Scientist: What surface does this antibody Fv cover on its target, a chorismate mutase domain-containing protein from Loigolactobacillus?

The target sequence is: MLEAQRQEINQIDTQLTALFERRLAIAKEIASQKYQQQLPLTDVTREHQVIKQQCAQLKDPQLAPYLTDWYRSTMLLTKQYQAHVIQKLQHHSSIK

The starting design is: VH: QVQLVQSGAEVKKPGASVKVSCKAFGYFLILYGIHWVRQAPGQGLEWVGWINPEDGETNYAQKFQGRVTMTRDTSISTAYMELSRLRSDDTAVYYCARDLLGFYKPSAAEYWGQGTMVTVSS VL: DIQMTQSPSSVSASVGDRVTIACRASQSAERDLNWYQQRPGKAPQLLIYAYALLHSGVPSRFSGSGSGTDFTLTINSLQPEDFATYYCQQSYNGRLTFGGGTKLEIK

Structure prediction before any mutation:
């Protein structure tokens, strides 16, 4: 009797996937700007601020530890992708 | 600030070709696909095609296959669309637009150029 | 190619009204349905992508719904700036197609 719950989760996951793609597209833009300005990818202060801000938006504050871990994992994956973007730009710098 | 700036209006005779340029500002051209979309006077939007500026791979609408060529020059951050064997029904405003997601398959069009009027007549 | 059919082709409405525009695909576009607004003399602007996600800066009175072949754009509480032409577009299969457009006019 999990049919309705699974259908709702599938709908949520469809939206999460689209948002994940957009989040990484924005992260690519950020990485390219940091490459251009020769800034480091990691901004620990900014990362802590984002987690605090998003946790403050929770209707159920007991979810804060789960959202914190979710963002930490997401930020790690994002930085891995951003490193790939920067490598691509480094290879193309000789063309420009 | 992301901006796409297109070349100026063109007047052509039937049978000629036109090449429209689209210069990208505020980002690296190779990170996002470029759409080309046209709109005839008083008509709706029509997708012409898309190019991946990194490798030059293209997808064209079936209607334009064989008449359109999309290229780019990453050294000057510019994409191009060339339409050959022009007819009067090719009269339209031609837009370039940056892809929303920047993956190698086309998605939504996020940032649009100002449009280039191409008139094909006598 | 996936054909996109919009209805109605035009609609007249007043400020404050709720308007619904339909878009039907000839075969499934899954979630890859986008909506654009075009004001007269201007380039189009992206409103909604992935059938229901608002693009940055788009007011919350705009919403998208549907899936597969049947999609809807809804505008709650129309404002004067919303009188424009609206286009749906599928981006599912690498050859994008637009709907015919819906002109939203002031009554």
């Amino acid at each position: 009797m999990l049919e309705a719950q699974r259908q709702e989760i599938n709908q949520i996951d469809t939206q999460l996937t689209a948002l994940f793609e957009r989040r990484l597209a924005i992260a690519k833009e950020i990485a390219s700007q940091k490459y251009q300005q020769q800034l480091p990818l990691t901004d620990v202060t900014r990362e802590h601020q984002v987690i605090k801000q998003q946790c403050a938006q929770l209707k159920d504050p007991q979810l804060a530890p789960y959202l914190t871990d979710w963002y930490r994992s997401t930020m790690l994956l994002t930085k891995q992708y951003q490193a790939h973007v920067i490598q691509k730009l480094q290879h193309h710098s000789s063309i420009k | 600030q992301v901006q796409l700036v297109q070349s100026g209006a063109e007047v052509k005779k039937p049978g000629a070709s036109v090449k429209v340029s689209c210069k990208a500002f505020g980002y690296f051209l190779i990170l996002y696909g470029i759409h080309w979309v046209r709109q005839a006077p008083g008509q709706g939007l029509e997708w012409v095609g898309w190019i991946n500026p990194e490798d030059g791979e293209t997808n064209y609408a079936q209607k334009f296959q064989g008449r359109v060529t999309m290229t780019r020059d990453t050294s000057i951050s510019t994409a191009y669309m060339e339409l050959s064997r022009l007819r009067s029904d090719d009269t339209a405003v031609y837009y370039c637009a940056r892809d929303l997601l920047g993956f190698y398959k086309p998605s939504a069009a996020e940032y649009w150029g100002q449009g280039t009027m191409v008139t094909v007549s006598s | 190619d996936i054909q996109m059919t919009q209805s109605p082709s035009s609609v007249s409405a007043s400020v404050g009204d709720r308007v619904t525009i339909a878009c039907r695909a000839s075969q499934s576009a899954e979630r890859d349905l986008n909506w654009y607004q075009q004001r007269p003399g201007k380039a189009p602007q992206l409103l909604i992508y992935a059938y229901a996600l608002l693009h940055s800066g788009v007011p919350s009175r705009f919403s998208g719904s549907g899936s597969g072949t049947d999609f809807t754009l809804t505008i709650n509480s129309l404002q004067p700036e919303d009188f424009a032409t609206y286009y749906c577009q599928q981006s599912y299969n690498g050859r994008l197609t637009f709907g015919g457009g819906t002109k939203l006019e002031i009554k």

Colleague: It covers a helical surface, with charged residues such as Glu21, Arg22, Lys28 and Glu29 beside a hydrophobic patch around Val85 and Leu89. All structures and binding changes here are computed predictions, not measurements. Binder residues carry H: or L: for the heavy or light chain, target residues have no prefix, and numbering is sequential along each chain.

Scientist: Take H:F28S/H:L101G. H:Phe28 rests against Ser32, Tyr35, Gln36 and Leu89, and H:Leu101 against Glu21 and Arg22. Is predicted binding increased, decreased or unchanged?

Colleague: Decreased, so the start remains the working design, the best so far, on which each variant builds. No reliable binding arrangement emerges. Removing two large side chains probably costs packing, though their effects cannot be separated.

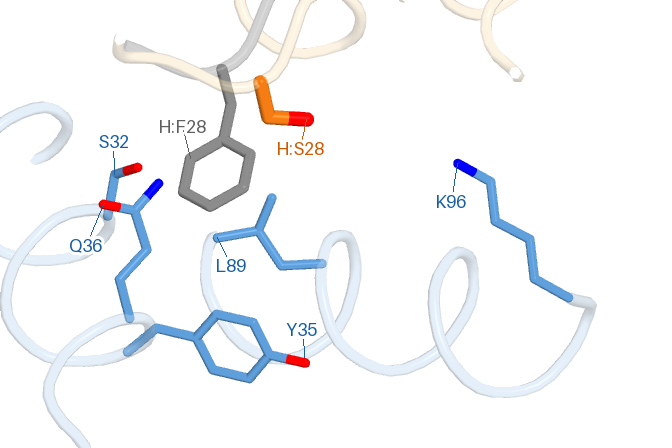
H:F28S near target Ser32, Tyr35, Gln36 and Leu89, with the old side chain gray, the new one orange and target residues blue. Here and below, any dashes link polar atoms that lie close in one sampled model; some don't hold up in repeat predictions, and the text doesn't count them.

Scientist: L:A29I enlarges a residue with no stable target contact. How would you summarise the consequence?

Colleague: Essentially unaltered predicted binding, and the edit is not kept. Isoleucine does not engage the target either.

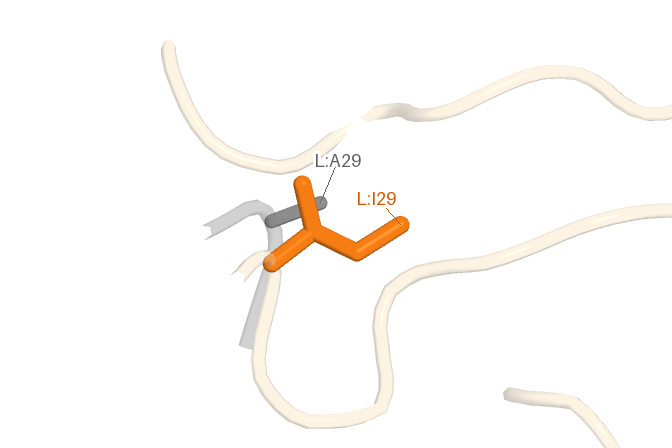
L:A29I, with no target residue near enough to show.

Scientist: In H:L31V/H:F103I, H:Leu31 touches Lys28, Val85 and Leu89, its backbone hydrogen-bonding to Lys28, while H:Phe103 touches Glu21. Does the binder become less sticky?

Colleague: Yes, it is predicted to be less sticky, and its placement is uncertain. Valine may be too short for the hydrophobic patch, but either edit could contribute.

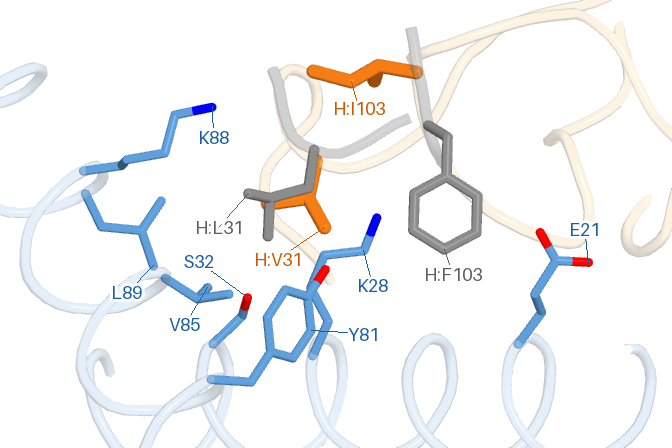
H:L31V/H:F103I near target Glu21, Lys28, Val85 and Leu89.

Scientist: H:L101K/L:Y49D replaces the leucine against Glu21 and Arg22 and a framework tyrosine against Arg22. How do you classify the effect?

Colleague: Predicted binding is decreased, with no trustworthy structure to interpret. The new charges look complementary to the target's, but may not repay the lost packing.

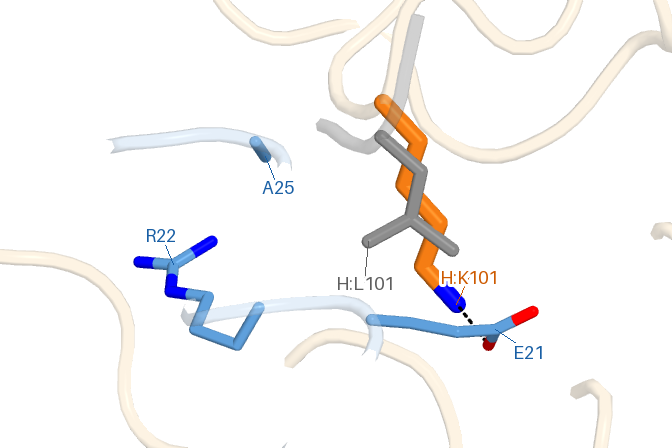
H:L101K near target Glu21, Arg22 and Ala25.

Scientist: Consider H:Y32F/L:N93S. H:Tyr32 lies against Lys28 and hydrogen-bonds to Glu29 and the Ala25 backbone. L:Asn93 has no lasting contact. What is the consequence?

Colleague: Enhanced predicted binding, and both edits enter the working design. H:Phe32 gives up those hydrogen bonds and sits against Lys28 and Glu29, while L:Ser93 stays unengaged. Burying a hydroxyl means stripping away its water, a cost those bonds may not cover. The light-chain edit could also contribute.

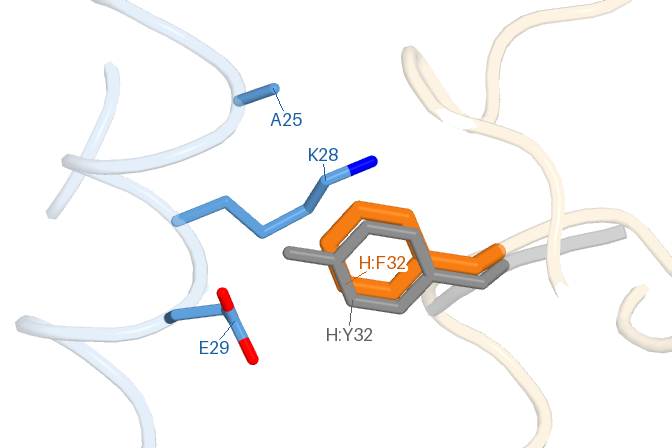
H:Y32F near target Ala25, Lys28 and Glu29.

Scientist: In this working design, H:Phe103 only grazes Tyr81. Does H:F103L make the binder less sticky?

Colleague: No, it is modelled as about equally sticky, so phenylalanine stays. Leucine just brushes Lys88, apparently trading one marginal contact for another.

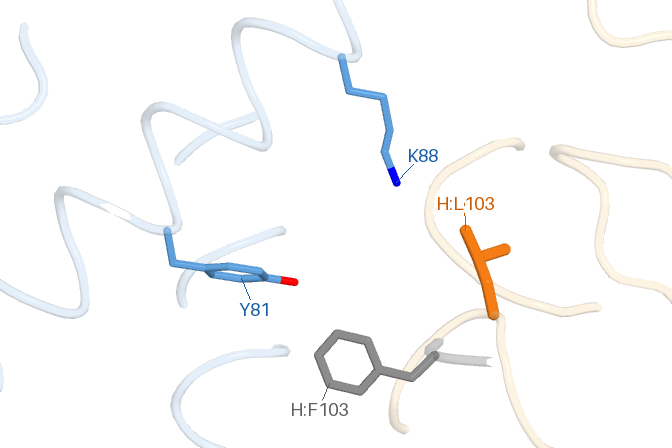
H:F103L near target Tyr81 and Lys88.

Scientist: With H:L29F/H:L100Y, H:Leu29 has no stable contact, while H:Leu100 lies against Arg22 and bonds to it through the backbone. Is binding increased, decreased or unchanged?

Colleague: Increased in the prediction, and both edits are carried forward. H:Tyr100 keeps the same contacts and H:Phe29 gains none, so contacts alone do not explain it. An aromatic ring may suit arginine's flat charged group, or H:Phe29 may support its loop.

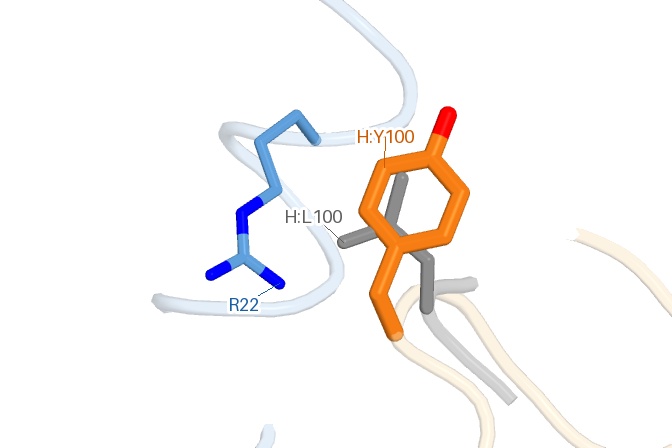
H:L100Y near target Arg22.

Scientist: H:L31V/H:E110W changes the leucine on Lys28, Val85 and Leu89, and a glutamate salt-bridged to Arg22. What is your summary?

Colleague: Greatly reduced predicted binding. H:Val31 keeps Lys28 but loses Val85 and Leu89. H:Trp110 touches Arg22 without balancing its charge, and a backbone hydrogen bond from H:Leu101 to Lys28 disappears. Both the hydrophobic and the polar losses plausibly matter.

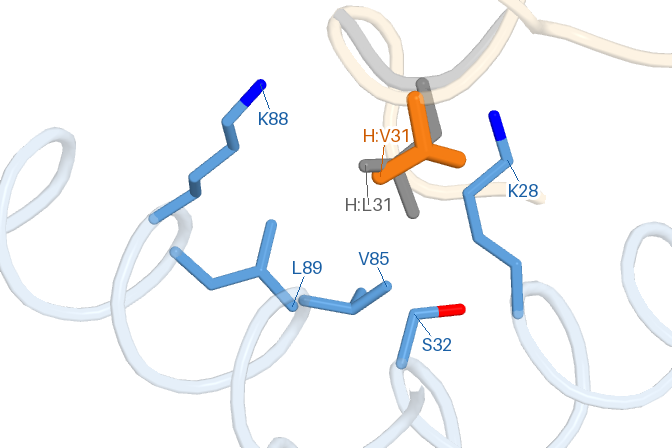
H:L31V near target Lys28, Val85 and Leu89.

Scientist: In H:F32E/H:L101Y, H:Phe32 touches Lys28 and Glu29, while H:Leu101 touches Glu21 and Arg22 and has that backbone bond to Lys28. Is this variant less sticky?

Colleague: Yes, less sticky by prediction. H:Tyr101 preserves the leucine's contacts, and H:Tyr100 gains a hydrogen bond to Arg22. H:Glu32 forms a salt bridge with Lys28 but also sits near Glu29, so repulsion may outweigh the gains.

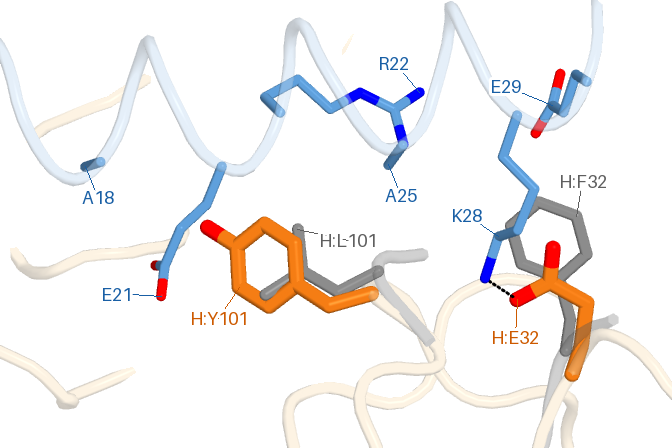
H:F32E/H:L101Y near target Glu21, Arg22, Lys28 and Glu29.

Scientist: H:I30L/H:L31G alters the isoleucine against Leu89 and His92 and the leucine against Lys28, Val85 and Leu89. How does it classify?

Colleague: Predicted binding is sharply decreased. H:Leu30 retains only His92, and H:Gly31 only the backbone bond to Lys28. Nearby, H:Phe28 loses Tyr35 and Gln36, H:Phe32 trades Lys28 for Ala25, and H:Arg98 approaches the like-charged Arg22. Uncovering the hydrophobic patch seems to unsettle the whole CDR-H1 loop.

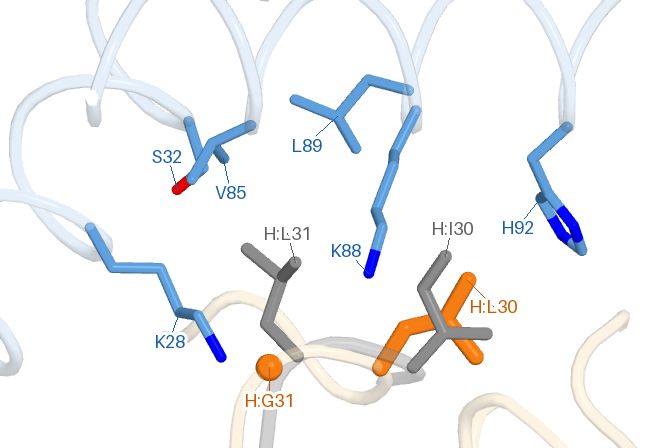
H:I30L/H:L31G near target Lys28, Val85, Leu89 and His92.

Scientist: H:I30V/H:Y100I shortens the residue on Leu89 and His92 and replaces the ring on Arg22. What follows for binding?

Colleague: Reduced binding is predicted. H:Val30 keeps His92 but loses Leu89, while H:Ile100 retains the packing and backbone bond with Arg22. Shorter reach, the missing ring or both could be responsible.

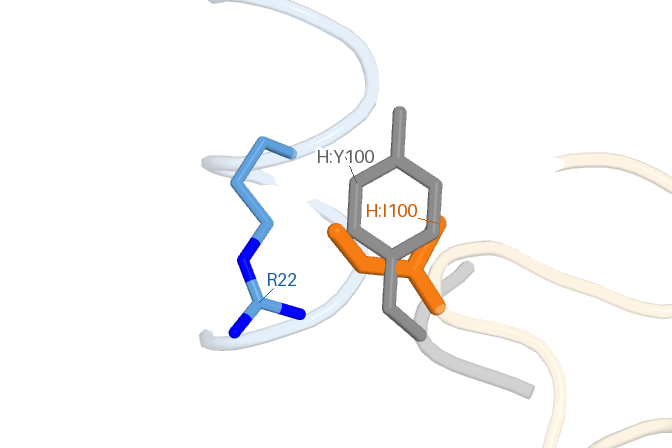
H:Y100I near target Arg22.

Scientist: For H:L31I/H:F103D, H:Leu31 covers Lys28, Val85 and Leu89, and H:Phe103 now skims Lys28 and Lys88. Does stickiness fall?

Colleague: Yes, it is expected to fall. H:Ile31 holds Lys28 but misses Val85 and Leu89, H:Asp103 stays peripheral, and H:Leu101 loses Arg22. Isoleucine branches closer to the backbone than leucine, so shape may matter at H:31, although the aspartate clouds that inference.

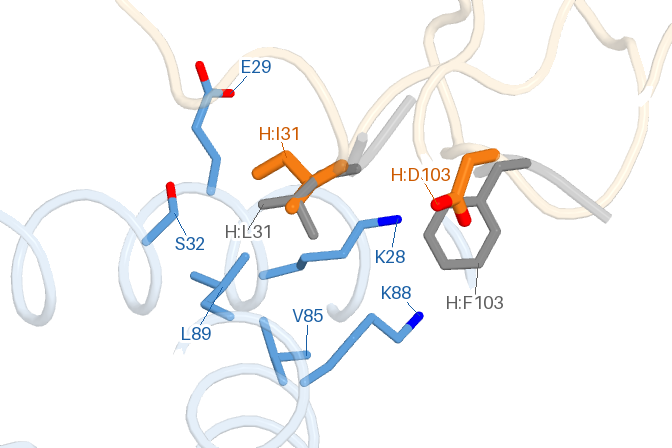
H:L31I/H:F103D near target Lys28, Val85, Lys88 and Leu89.

Scientist: H:Y104G removes a ring with no persistent target contact. Is binding increased, decreased or unchanged?

Colleague: About unchanged in the prediction, and the working design keeps tyrosine. Glycine makes no stable contact either. H:Leu101 loses Arg22 here too, suggesting that contact is dispensable.

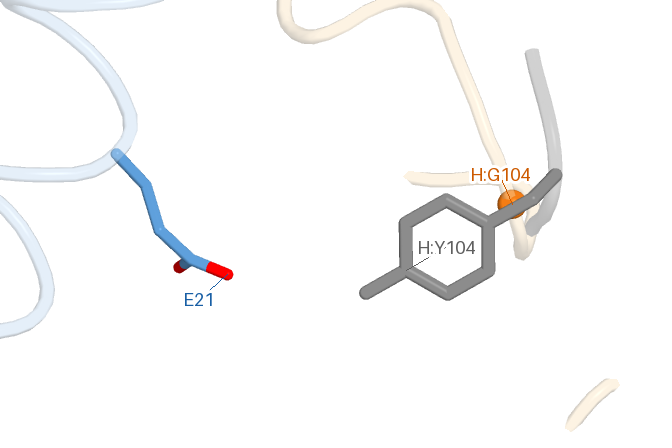
H:Y104G near target Glu21.

Scientist: H:F28G/H:F103V removes the ring on Ser32, Tyr35, Gln36 and Leu89, and the ring skimming Lys28 and Lys88. How would you summarise it?

Colleague: Roughly unaltered predicted binding, so neither edit is kept. H:Gly28 makes a backbone hydrogen bond to Ser32, H:Val103 has no stable contact, H:Ile30 gains Lys88, and H:Leu101 loses Arg22. The new contacts or the valine may offset the lost packing, so even a well-packed ring can be replaceable.

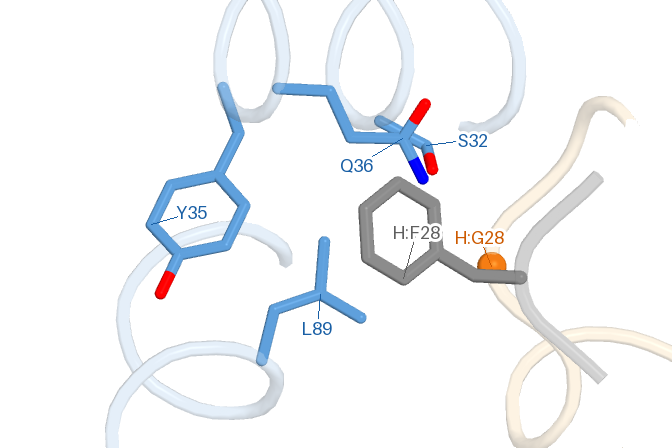
H:F28G near target Ser32, Tyr35, Gln36 and Leu89.

Scientist: H:I30R/H:F32Y replaces the isoleucine on Leu89 and His92 and restores tyrosine where phenylalanine meets Lys28 and Glu29. Is the binder less sticky?

Colleague: Yes, far less sticky by prediction, with no dependable placement on the target. A long, charged arginine probably suits Leu89 poorly, and the restored hydroxyl may add to the cost.

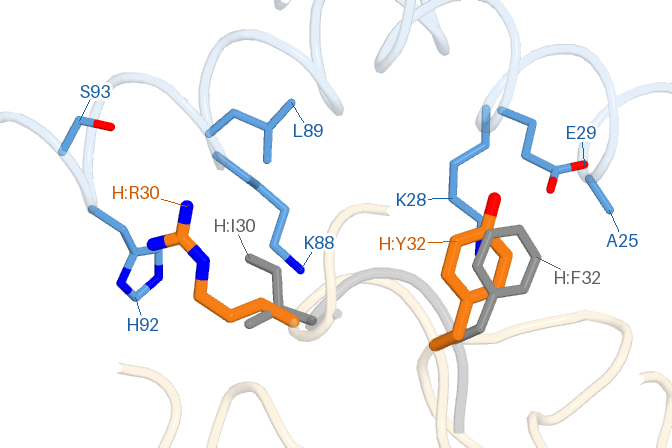
H:I30R/H:F32Y near target Lys28, Glu29, Leu89 and His92.

Scientist: H:F28Y/H:Y100R changes the ring on Ser32, Tyr35, Gln36 and Leu89, and the ring on Arg22. Which way does binding go, if either?

Colleague: Predicted binding is decreased. H:Tyr28 loses Gln36, H:Ile30 gains Lys88, and H:Leu101 loses Arg22. H:Arg100 keeps the tyrosine's contacts but puts positive charge beside Arg22. That repulsion is a likely cause, though this variant does not isolate it.

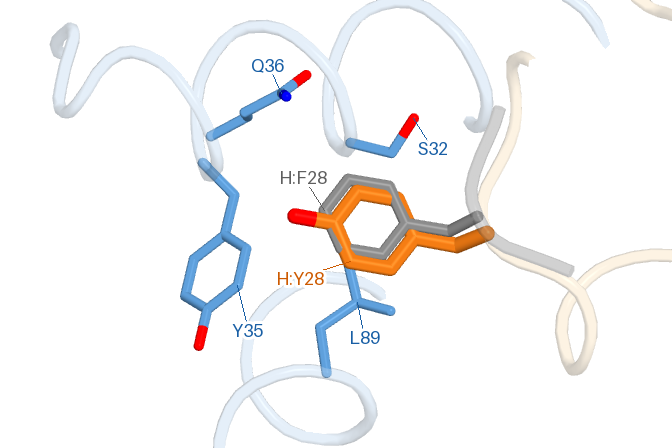
H:F28Y near target Ser32, Tyr35, Gln36 and Leu89.

Scientist: In L:R31I/L:Y51H, L:Arg31 touches Thr14 and Ala18 and forms a salt bridge with Glu21, while L:Tyr51 hydrogen-bonds to Gln15. What is the consequence?

Colleague: Reduced predicted binding. L:His51 preserves the bond to Gln15, but L:Ile31 keeps only Thr14. Losing the salt bridge and the Ala18 contact seems the likelier explanation.

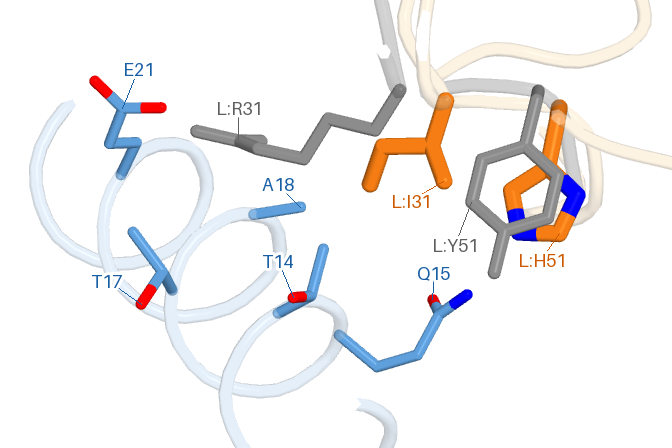
L:R31I/L:Y51H near target Thr14, Gln15, Ala18 and Glu21.

Scientist: H:F103I alone replaces the ring that skims Lys28 and Lys88. Does the binder become less sticky?

Colleague: No, it is predicted to become stickier, and the edit joins the working design. H:Ile103 only brushes Lys88, while H:Ile30 gains Lys88 and H:Leu101 loses Arg22. Those shifts also occur in variants that do not improve, so the contacts leave the gain unexplained. The result does point to H:L31V as the problem in the earlier H:L31V/H:F103I pair, though the background differs.

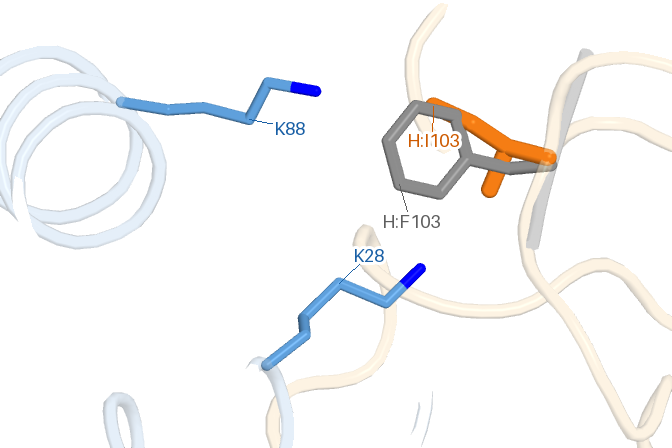
H:F103I near target Lys28 and Lys88.

Scientist: Which design is best overall?

Colleague: The one carrying H:L29F/H:Y32F/H:L100Y/H:F103I/L:N93S. Its predicted binding is far better than the start's, with moderate confidence in the modelled interface.

Its sequence is: VH: QVQLVQSGAEVKKPGASVKVSCKAFGYFFILFGIHWVRQAPGQGLEWVGWINPEDGETNYAQKFQGRVTMTRDTSISTAYMELSRLRSDDTAVYYCARDYLGIYKPSAAEYWGQGTMVTVSS VL: DIQMTQSPSSVSASVGDRVTIACRASQSAERDLNWYQQRPGKAPQLLIYAYALLHSGVPSRFSGSGSGTDFTLTINSLQPEDFATYYCQQSYSGRLTFGGGTKLEIK

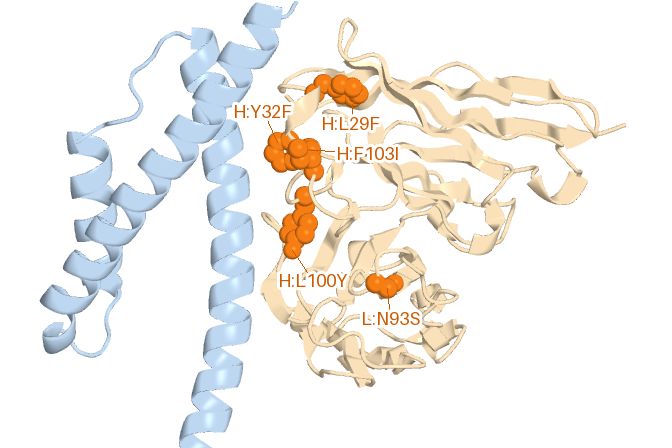
The final complex, with the target pale blue, the binder pale orange and side chains that differ from the start as orange spheres.

Scientist: What does this target want from a binder?

Colleague: The predictions favor well-fitted hydrophobic side chains in CDR-H1: H:Ile30 against Lys88, Leu89 and His92, and H:Leu31 against Lys28, Val85 and Leu89. They favor H:Phe32 across Lys28 and Glu29, H:Tyr100 on Arg22, and isoleucine at the peripheral H:103, the only gain traced to a single edit. Around these, the favored design pairs opposite charges: H:Glu110 with Arg22, L:Arg31 with Glu21 and, although never varied, H:Arg98 with Glu29 and H:Glu54 with Lys88.

The predictions argue against shortening or reshaping H:Ile30 and H:Leu31, giving up the salt bridges to Arg22 and Glu21, or putting charge at packing positions, especially beside a like charge. Those cautions rest on paired edits, so each residue's share remains an inference.